# Mutating an antibody against the Ras-binding domain of RGS14

The target was a Ras-binding domain from mouse regulator of G-protein signaling 14 (RGS14). The modelled site lay mostly across its beta strands, taking in neighbouring loops and a positively charged patch on a helix. The binder was an antibody Fv, made of heavy and light variable domains.

Target sequence: KYCCVYLPDGTASLALARPGLTIRDMLAGICEKRGLSLPDIKVYLVGNEQKALVLDQDCTVLADQEVRLENR

Starting antibody: VH: QVQLVQSGAEVKKPGASVKVSCKAFGYTFTEDLIHWVRQAPGQGLEWVGWIAPEIGDTNYAQKFQGRVTMTRDTSISTAYMELSRLRSDDTAVYYCARFDYERPENQIWGQGTMVTVSS VL: DIQMTQSPSSVSASVGDRVTIACRASESVFEYLNWYQQRPGKAPQLLIYAASKLQSGVPSRFSGSGSGTDFTLTINSLQPEDFATYYCQQHRGLRLTFGGGTKLEIK

Computed backbone of the complex, before any changes:
């Protein structure tokens, strides 16, 4: 299952929501490739932008979901 | 050199099926999605769907749900698109493409495969 | 699926003219919209991504604007090589749809 990840520059990526990885772990590779630092980034579900995601939870909650990364 | 090479042109009758292949060279095939886009003669571009080659997950445009099947063979770095119950309005050039939305400069299209459906 | 309505379907213009092409989405695609140029017999080439960002190597006479549902591609001071067909394409949720295209023809 995949999560669609929208990056701050308006580009998009897919992340595989592997059971047993945290949201932080799932996003780490994308952030490294793109030169982003997760501490400097807020992560939101698209459609629930009032509340940033807790990154230590299992990333499978994001299967088939859309998230937005924003610079702090 | 990164490229996508597609199978040759096909002529089919209404009601038949067609299976187009797309072989990847020069990059790790399982790393990115393969999209399929078609274009009828003189018409616009139409997204058919994508396949994620690593685990074989697919995502199809609503219009093609139930008629299209996308598969892959990772041992030969090849993606396939099969369209069934062909109609004359399925006549089009079918492209496979790697859309790299992380690095847009890395976008690669296959050369296209003409599929003609005529009675 | 999200429908993309592109207008006009064709434009007749001269070298040096300014042309605008509109694209409207049936629901918000935020900024996740690309513009492509396609010459006859060739695969499309990406011009603009993220609604307004120029792809590497694209001349600065091309610009994109908009967000949500309404988007515009502008070509300032048309050159002979700009006569082609242009498509918008949304990619929200990585489910793509294209506009119907705008053919830009020499007057």
């Amino acid at each position: 299952k995949y999560c669609c990840v929208y990056l701050p520059d308006g580009t998009a990526s897919l992340a595989l929501a592997r059971p047993g990885l945290t949201i932080r772990d799932m996003l780490a590779g994308i952030c490294e490739k793109r030169g982003l630092s997760l501490p400097d980034i807020k992560v939101y579900l698209v459609g629930n932008e009032q509340k940033a995601l807790v990154l230590d939870q299992d990333c499978t909650v994001l299967a088939d979901q859309e998230v937005r990364l924003e610079n702090r | 050199q990164v490229q996508l090479v597609q199978s040759g042109a096909e002529v089919k009758k209404p009601g038949a099926s067609v299976k187009v292949s797309c072989k990847a060279f020069g990059y790790t095939f399982t790393e990115d999605l393969i999209h399929w886009v078609r274009q009828a003669p003189g018409q616009g571009l139409e997204w058919v769907g994508w396949i994620a080659p690593e685990i074989g997950d697919t995502n199809y445009a609503q219009k093609f749900q139930g008629r299209v099947t996308m598969t892959r063979d990772t041992s030969i770095s090849t993606a396939y698109m099969e369209l069934s119950r062909l109609r004359s309005d399925d006549t089009a050039v079918y492209y496979c493409a790697r859309f790299d939305y992380e690095r847009p400069e890395n976008q690669i299209w296959g050369q296209g495969t003409m599929v003609t459906v005529s009675s | 699926d999200i429908q993309m309505t592109q207008s006009p379907s064709s434009v007749s213009a001269s070298v040096g003219d300014r042309v605008t092409i509109a694209c409207r989405a049936s629901e918000s695609v935020f900024e996740y919209l690309n513009w492509y140029q396609q010459r006859p017999g060739k695969a499309p080439q990406l011009l603009i991504y993220a609604a307004s960002k120029l792809q590497s190597g694209v001349p600065s006479r091309f610009s994109g604007s908009g967000s949500g549902t309404d988007f515009t591609l502008t070509i300032n001071s048309l050159q002979p090589e700009d006569f082609a067909t242009y498509y918008c394409q949304q990619h929200r949720g990585l489910r793509l749809t294209f506009g119907g295209g705008t053919k830009l023809e020499i007057k």

Residues are numbered sequentially along each chain, not by an antibody scheme. Antibody residues are marked heavy or light, and CDRs are the antibody's binding loops. Every structure, and every gain, loss or unchanged result, was computed rather than measured.

At the start, CDR-H2 sat by target Tyr2 and Arg18, while CDR-H3 ran along target Thr11 to Ser13 and reached the helix at Lys33 and Arg34. The light chain covered a region including target Tyr6, Gly10, Val46 and Glu66. Each round mutated the parent sequence, meaning the best design up to then.

Round 1. Heavy D57E, in CDR-H2, gave a slight predicted gain and entered the parent sequence. The aspartate had rested against target Tyr2. Glutamate, one carbon longer, lay against target Lys1 and hydrogen-bonded to its backbone. That reach may have outweighed the cost of approaching another negative charge, target Asp64.

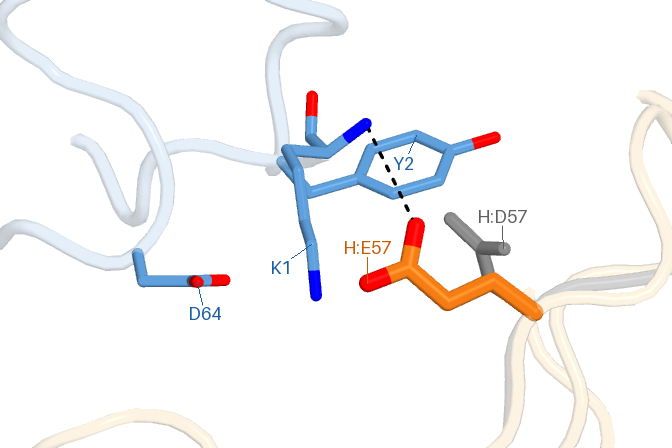
Heavy D57E, with the old side chain in gray, the new one in orange, and target Lys1, Tyr2 and Asp64 in blue. Throughout, dashed lines are the polar contacts of just the one model drawn; the text goes by what most predictions agree on, which may be fewer bonds.

Round 2. Heavy I55A in CDR-H2 and light E31Y in CDR-L1 together left predicted binding about the same, and neither was kept. Alanine gave up the isoleucine's contacts with target Tyr2 and Leu16. The tyrosine traded a salt bridge to target Arg68 for contact with Gly10 and hydrogen bonds to the backbone of Leu7 and Pro8. Gains and losses may have cancelled.

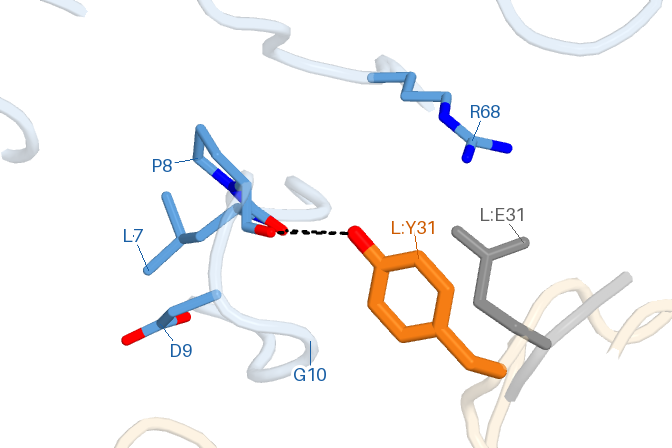
Light E31Y beside target Leu7, Pro8, Gly10 and Arg68.

Round 3. Pairing heavy A52D with heavy I55A, both in CDR-H2, made no appreciable predicted difference, so the parent sequence stood. The aspartate added a hydrogen bond to target Tyr2, but the new alanine only grazed Tyr2, Leu16 and Arg18. Heavy Glu54 also lost its salt bridge to target Arg18, perhaps helping to offset the new bond.

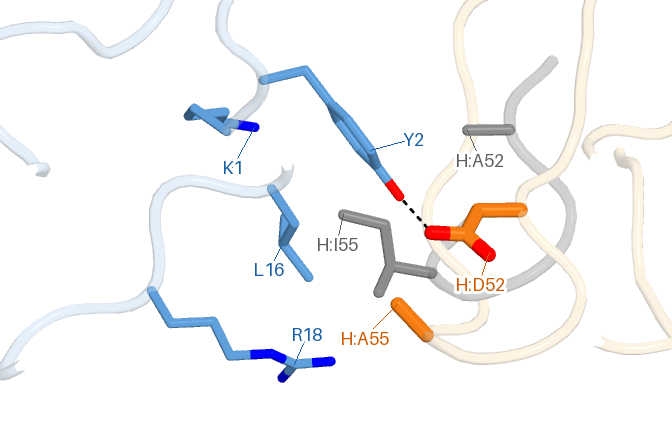
Heavy A52D and I55A with target Lys1, Tyr2, Leu16 and Arg18.

Round 4. Heavy A52I was predicted to be roughly neutral and was set aside. The bulkier side chain touched target Leu14 in place of Tyr2. Heavy Trp50 and Asn59 picked up contacts with target Tyr2, while heavy Ile55 left it and heavy Glu54 lost its salt bridge. The extra bulk seemed to rearrange the interface without improving it.

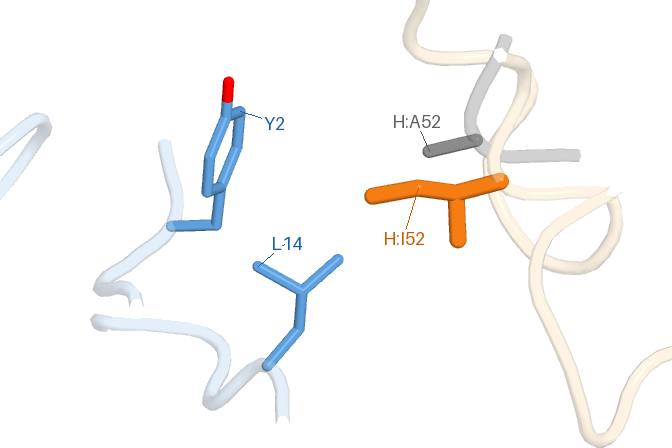
Heavy A52I near target Tyr2 and Leu14.

Round 5. Predicted binding held steady with heavy D32N and heavy I55T, and the pair was dropped. Heavy position 32, in CDR-H1, had no lasting contact with the target in either form. Threonine, smaller and more polar than isoleucine, stayed against target Leu16 but let go of Tyr2, which light Leu94 now touched.

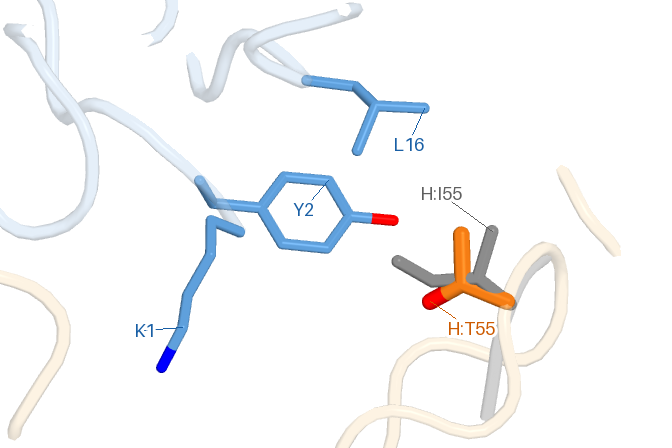
Heavy I55T with target Lys1, Tyr2 and Leu16.

Round 6. Heavy E54Q, in CDR-H2, was predicted to bind about as well as the parent sequence and was not retained. Removing the charge ended the salt bridge to target Arg18, leaving glutamine just brushing Tyr2. A new salt bridge between heavy Glu57 and target Lys1 may have compensated.

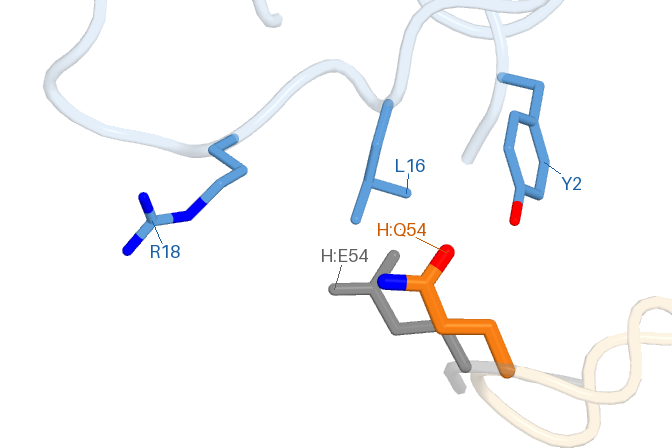
Heavy E54Q alongside target Tyr2, Leu16 and Arg18.

Round 7. Light F30W, in CDR-L1, was predicted to strengthen binding and was carried forward. Phenylalanine had touched only target Val46, whereas tryptophan's larger ring system spread across Tyr6, Val46 and Arg68. The broader coverage probably explained the gain, even though light Glu31 lost its salt bridge to target Arg68 and light Gly93 its hydrogen bond to target Glu66.

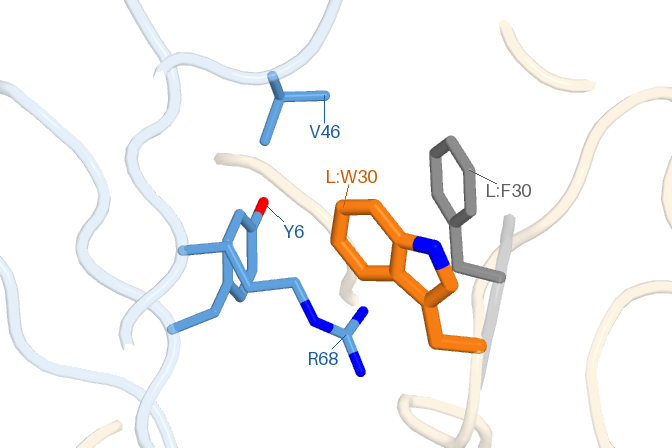
Light F30W with target Tyr6, Val46 and Arg68.

Round 8. Heavy E54D brought little predicted change and was left behind. The shorter acid hydrogen-bonded to target Tyr2 instead of pairing with Arg18. Together with round 6, this suggested that the salt bridge was replaceable.

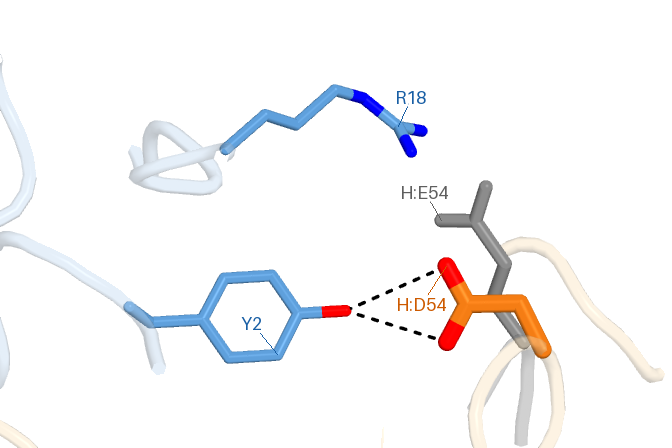
Heavy E54D near target Tyr2 and Arg18.

Round 9. With light E31Q, the antibody was predicted to bind more tightly and became the parent sequence. The glutamate had been left without a stable partner on the target. Glutamine settled against target Gly10 and hydrogen-bonded to its backbone. An amide can donate a hydrogen bond where a charged carboxylate cannot, which plausibly suited this stretch of backbone.

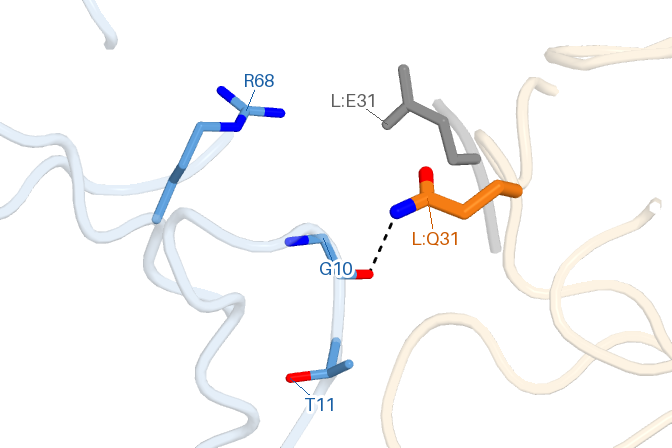
Light E31Q beside target Gly10, Thr11 and Arg68.

Round 10. Light L94R, in CDR-L3, caused a large predicted loss and was rejected. Leucine had nestled against target Tyr2, Leu14 and Asp64. The mutant could not be placed reliably on the target, so its contacts were unknown. A long, charged side chain may have fitted poorly between the aromatic ring and the target leucine, despite the nearby acid.

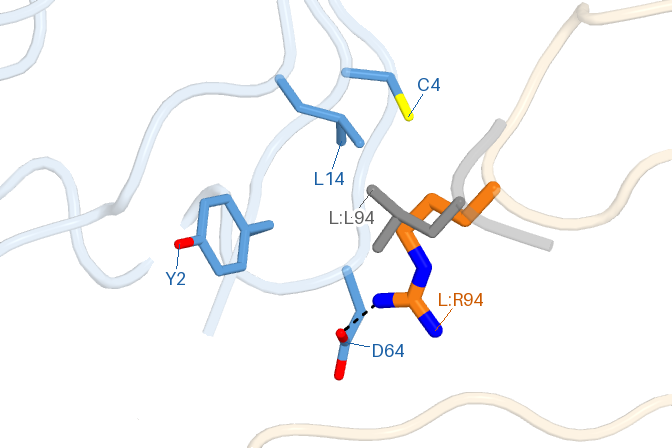
Light L94R with target Tyr2, Cys4, Leu14 and Asp64.

Round 11. Heavy Y101E, in CDR-H3, was predicted to weaken binding greatly and was discarded. Tyrosine had covered target Ala12 and Leu14. No trustworthy arrangement emerged for the mutant, but replacing an aromatic ring with a charge over these nonpolar residues was a likely cause.

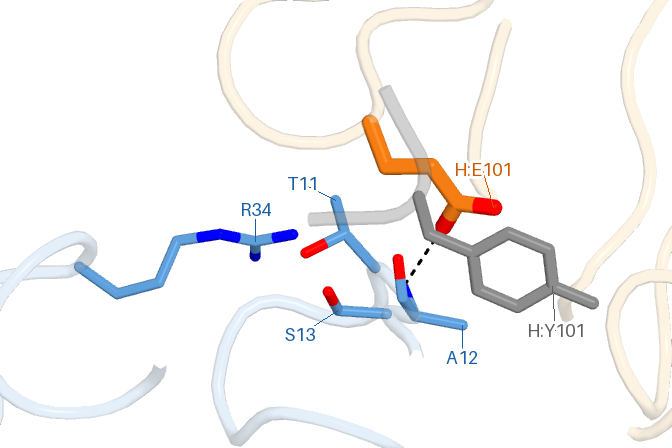
Heavy Y101E, with the old binder laid onto the new pose, near target Thr11, Ala12, Ser13 and Arg34.

Round 12. The combination of heavy Y101M and light W30Y was predicted to bind far worse, leaving the parent sequence in place. It replaced both the ring over target Ala12 and Leu14 and the tryptophan spanning target Tyr6, Val46 and Arg68. The resulting complex was too uncertain to interpret, and the loss could not be assigned to either mutation alone.

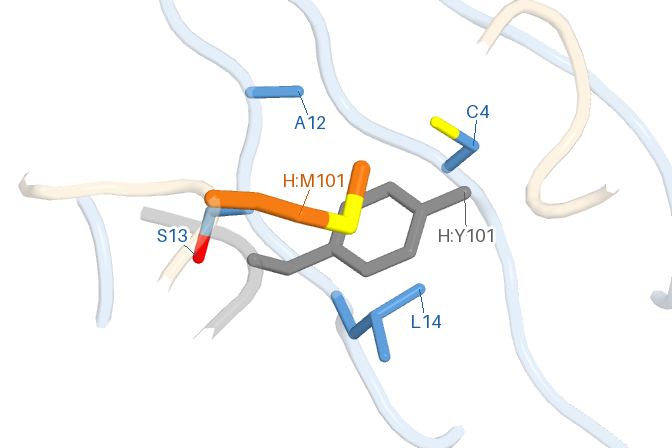
Heavy Y101M with target Cys4, Ala12, Ser13 and Leu14.

Round 13. Heavy A52S with heavy E57D, which reversed round 1, produced a predicted gain, and both were adopted. Serine kept alanine's contact with target Tyr2 and added a hydrogen bond for little extra bulk. Aspartate held the hydrogen bond to target Lys1's backbone, but no longer leaned on that residue or approached Asp64. Either the new bond or reduced repulsion could have helped.

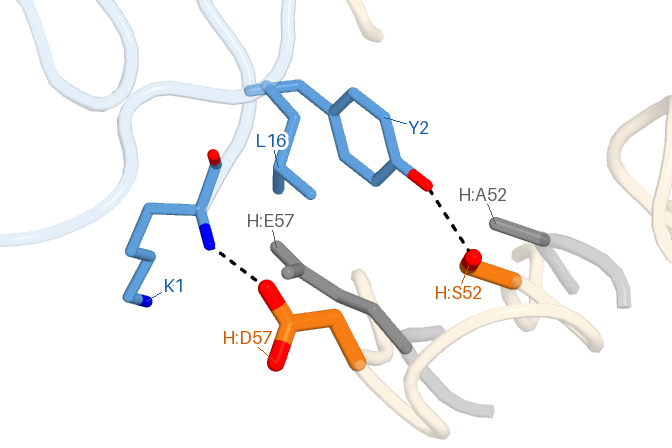
Heavy A52S and E57D beside target Lys1, Tyr2 and Leu16.

Round 14. Heavy D57E plus light Y32F, in CDR-L1, was predicted to bind slightly better, and both were kept. Glutamate again lay along target Lys1, now with a salt bridge, though it was back near Asp64. Phenylalanine lost the tyrosine's hydrogen bond to target Gly10's backbone, but stayed against Tyr6 and Ala12 and added Thr11. The mutations' separate shares were unresolved.

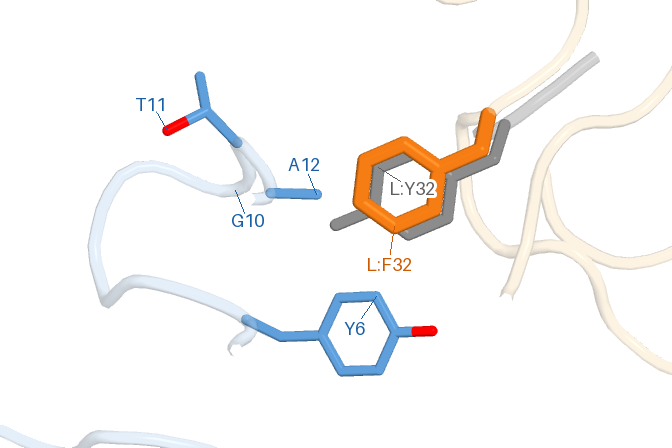
Light Y32F with target Tyr6, Gly10, Thr11 and Ala12.

The design from round 14 was the best overall, differing from the start by heavy A52S and D57E and light F30W, E31Q and Y32F. It was predicted to bind far better than the starting antibody, with moderate confidence in the modelled interface.

Final antibody: VH: QVQLVQSGAEVKKPGASVKVSCKAFGYTFTEDLIHWVRQAPGQGLEWVGWISPEIGETNYAQKFQGRVTMTRDTSISTAYMELSRLRSDDTAVYYCARFDYERPENQIWGQGTMVTVSS VL: DIQMTQSPSSVSASVGDRVTIACRASESVWQFLNWYQQRPGKAPQLLIYAASKLQSGVPSRFSGSGSGTDFTLTINSLQPEDFATYYCQQHRGLRLTFGGGTKLEIK

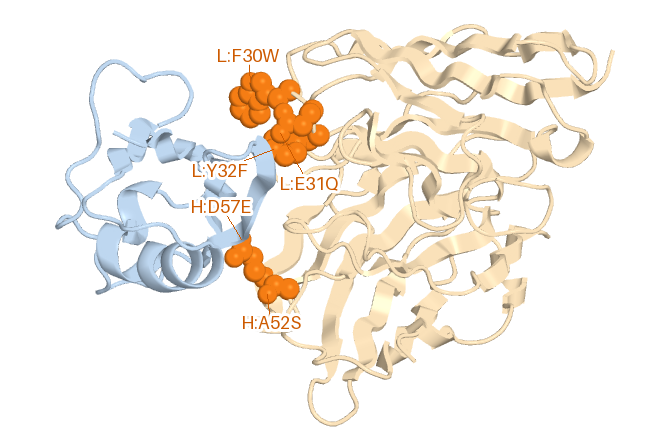
The whole final complex, with the target in pale blue, the antibody in pale orange and side chains that differ from the start as orange spheres.

Against this target, the predictions favored nonpolar coverage of the strands, supported by hydrogen bonds. The clearest individual gains were a large aromatic at light 30, over target Tyr6 and Val46, and a neutral amide at light 31, against target Gly10. In the final model, light Phe32 also covered target Tyr6, and light Leu94 covered target Cys4 and Leu14. Salt bridges joined heavy Glu102 to target Lys33 and Arg34, and light Arg92 to target Glu66, though neither antibody position was varied.

Around target Lys1 and Tyr2, the favored combination was a small hydrogen-bonding residue at heavy 52 and an acid at heavy 57, with glutamate slightly ahead when compared alone. Heavy 54 and 55 appeared tolerant of change. The predictions argued against putting arginine at light 94 or glutamate at heavy 101, and against replacing heavy Tyr101 and light Trp30 together. They favored keeping that tyrosine, although it was not among the final model's steady contacts.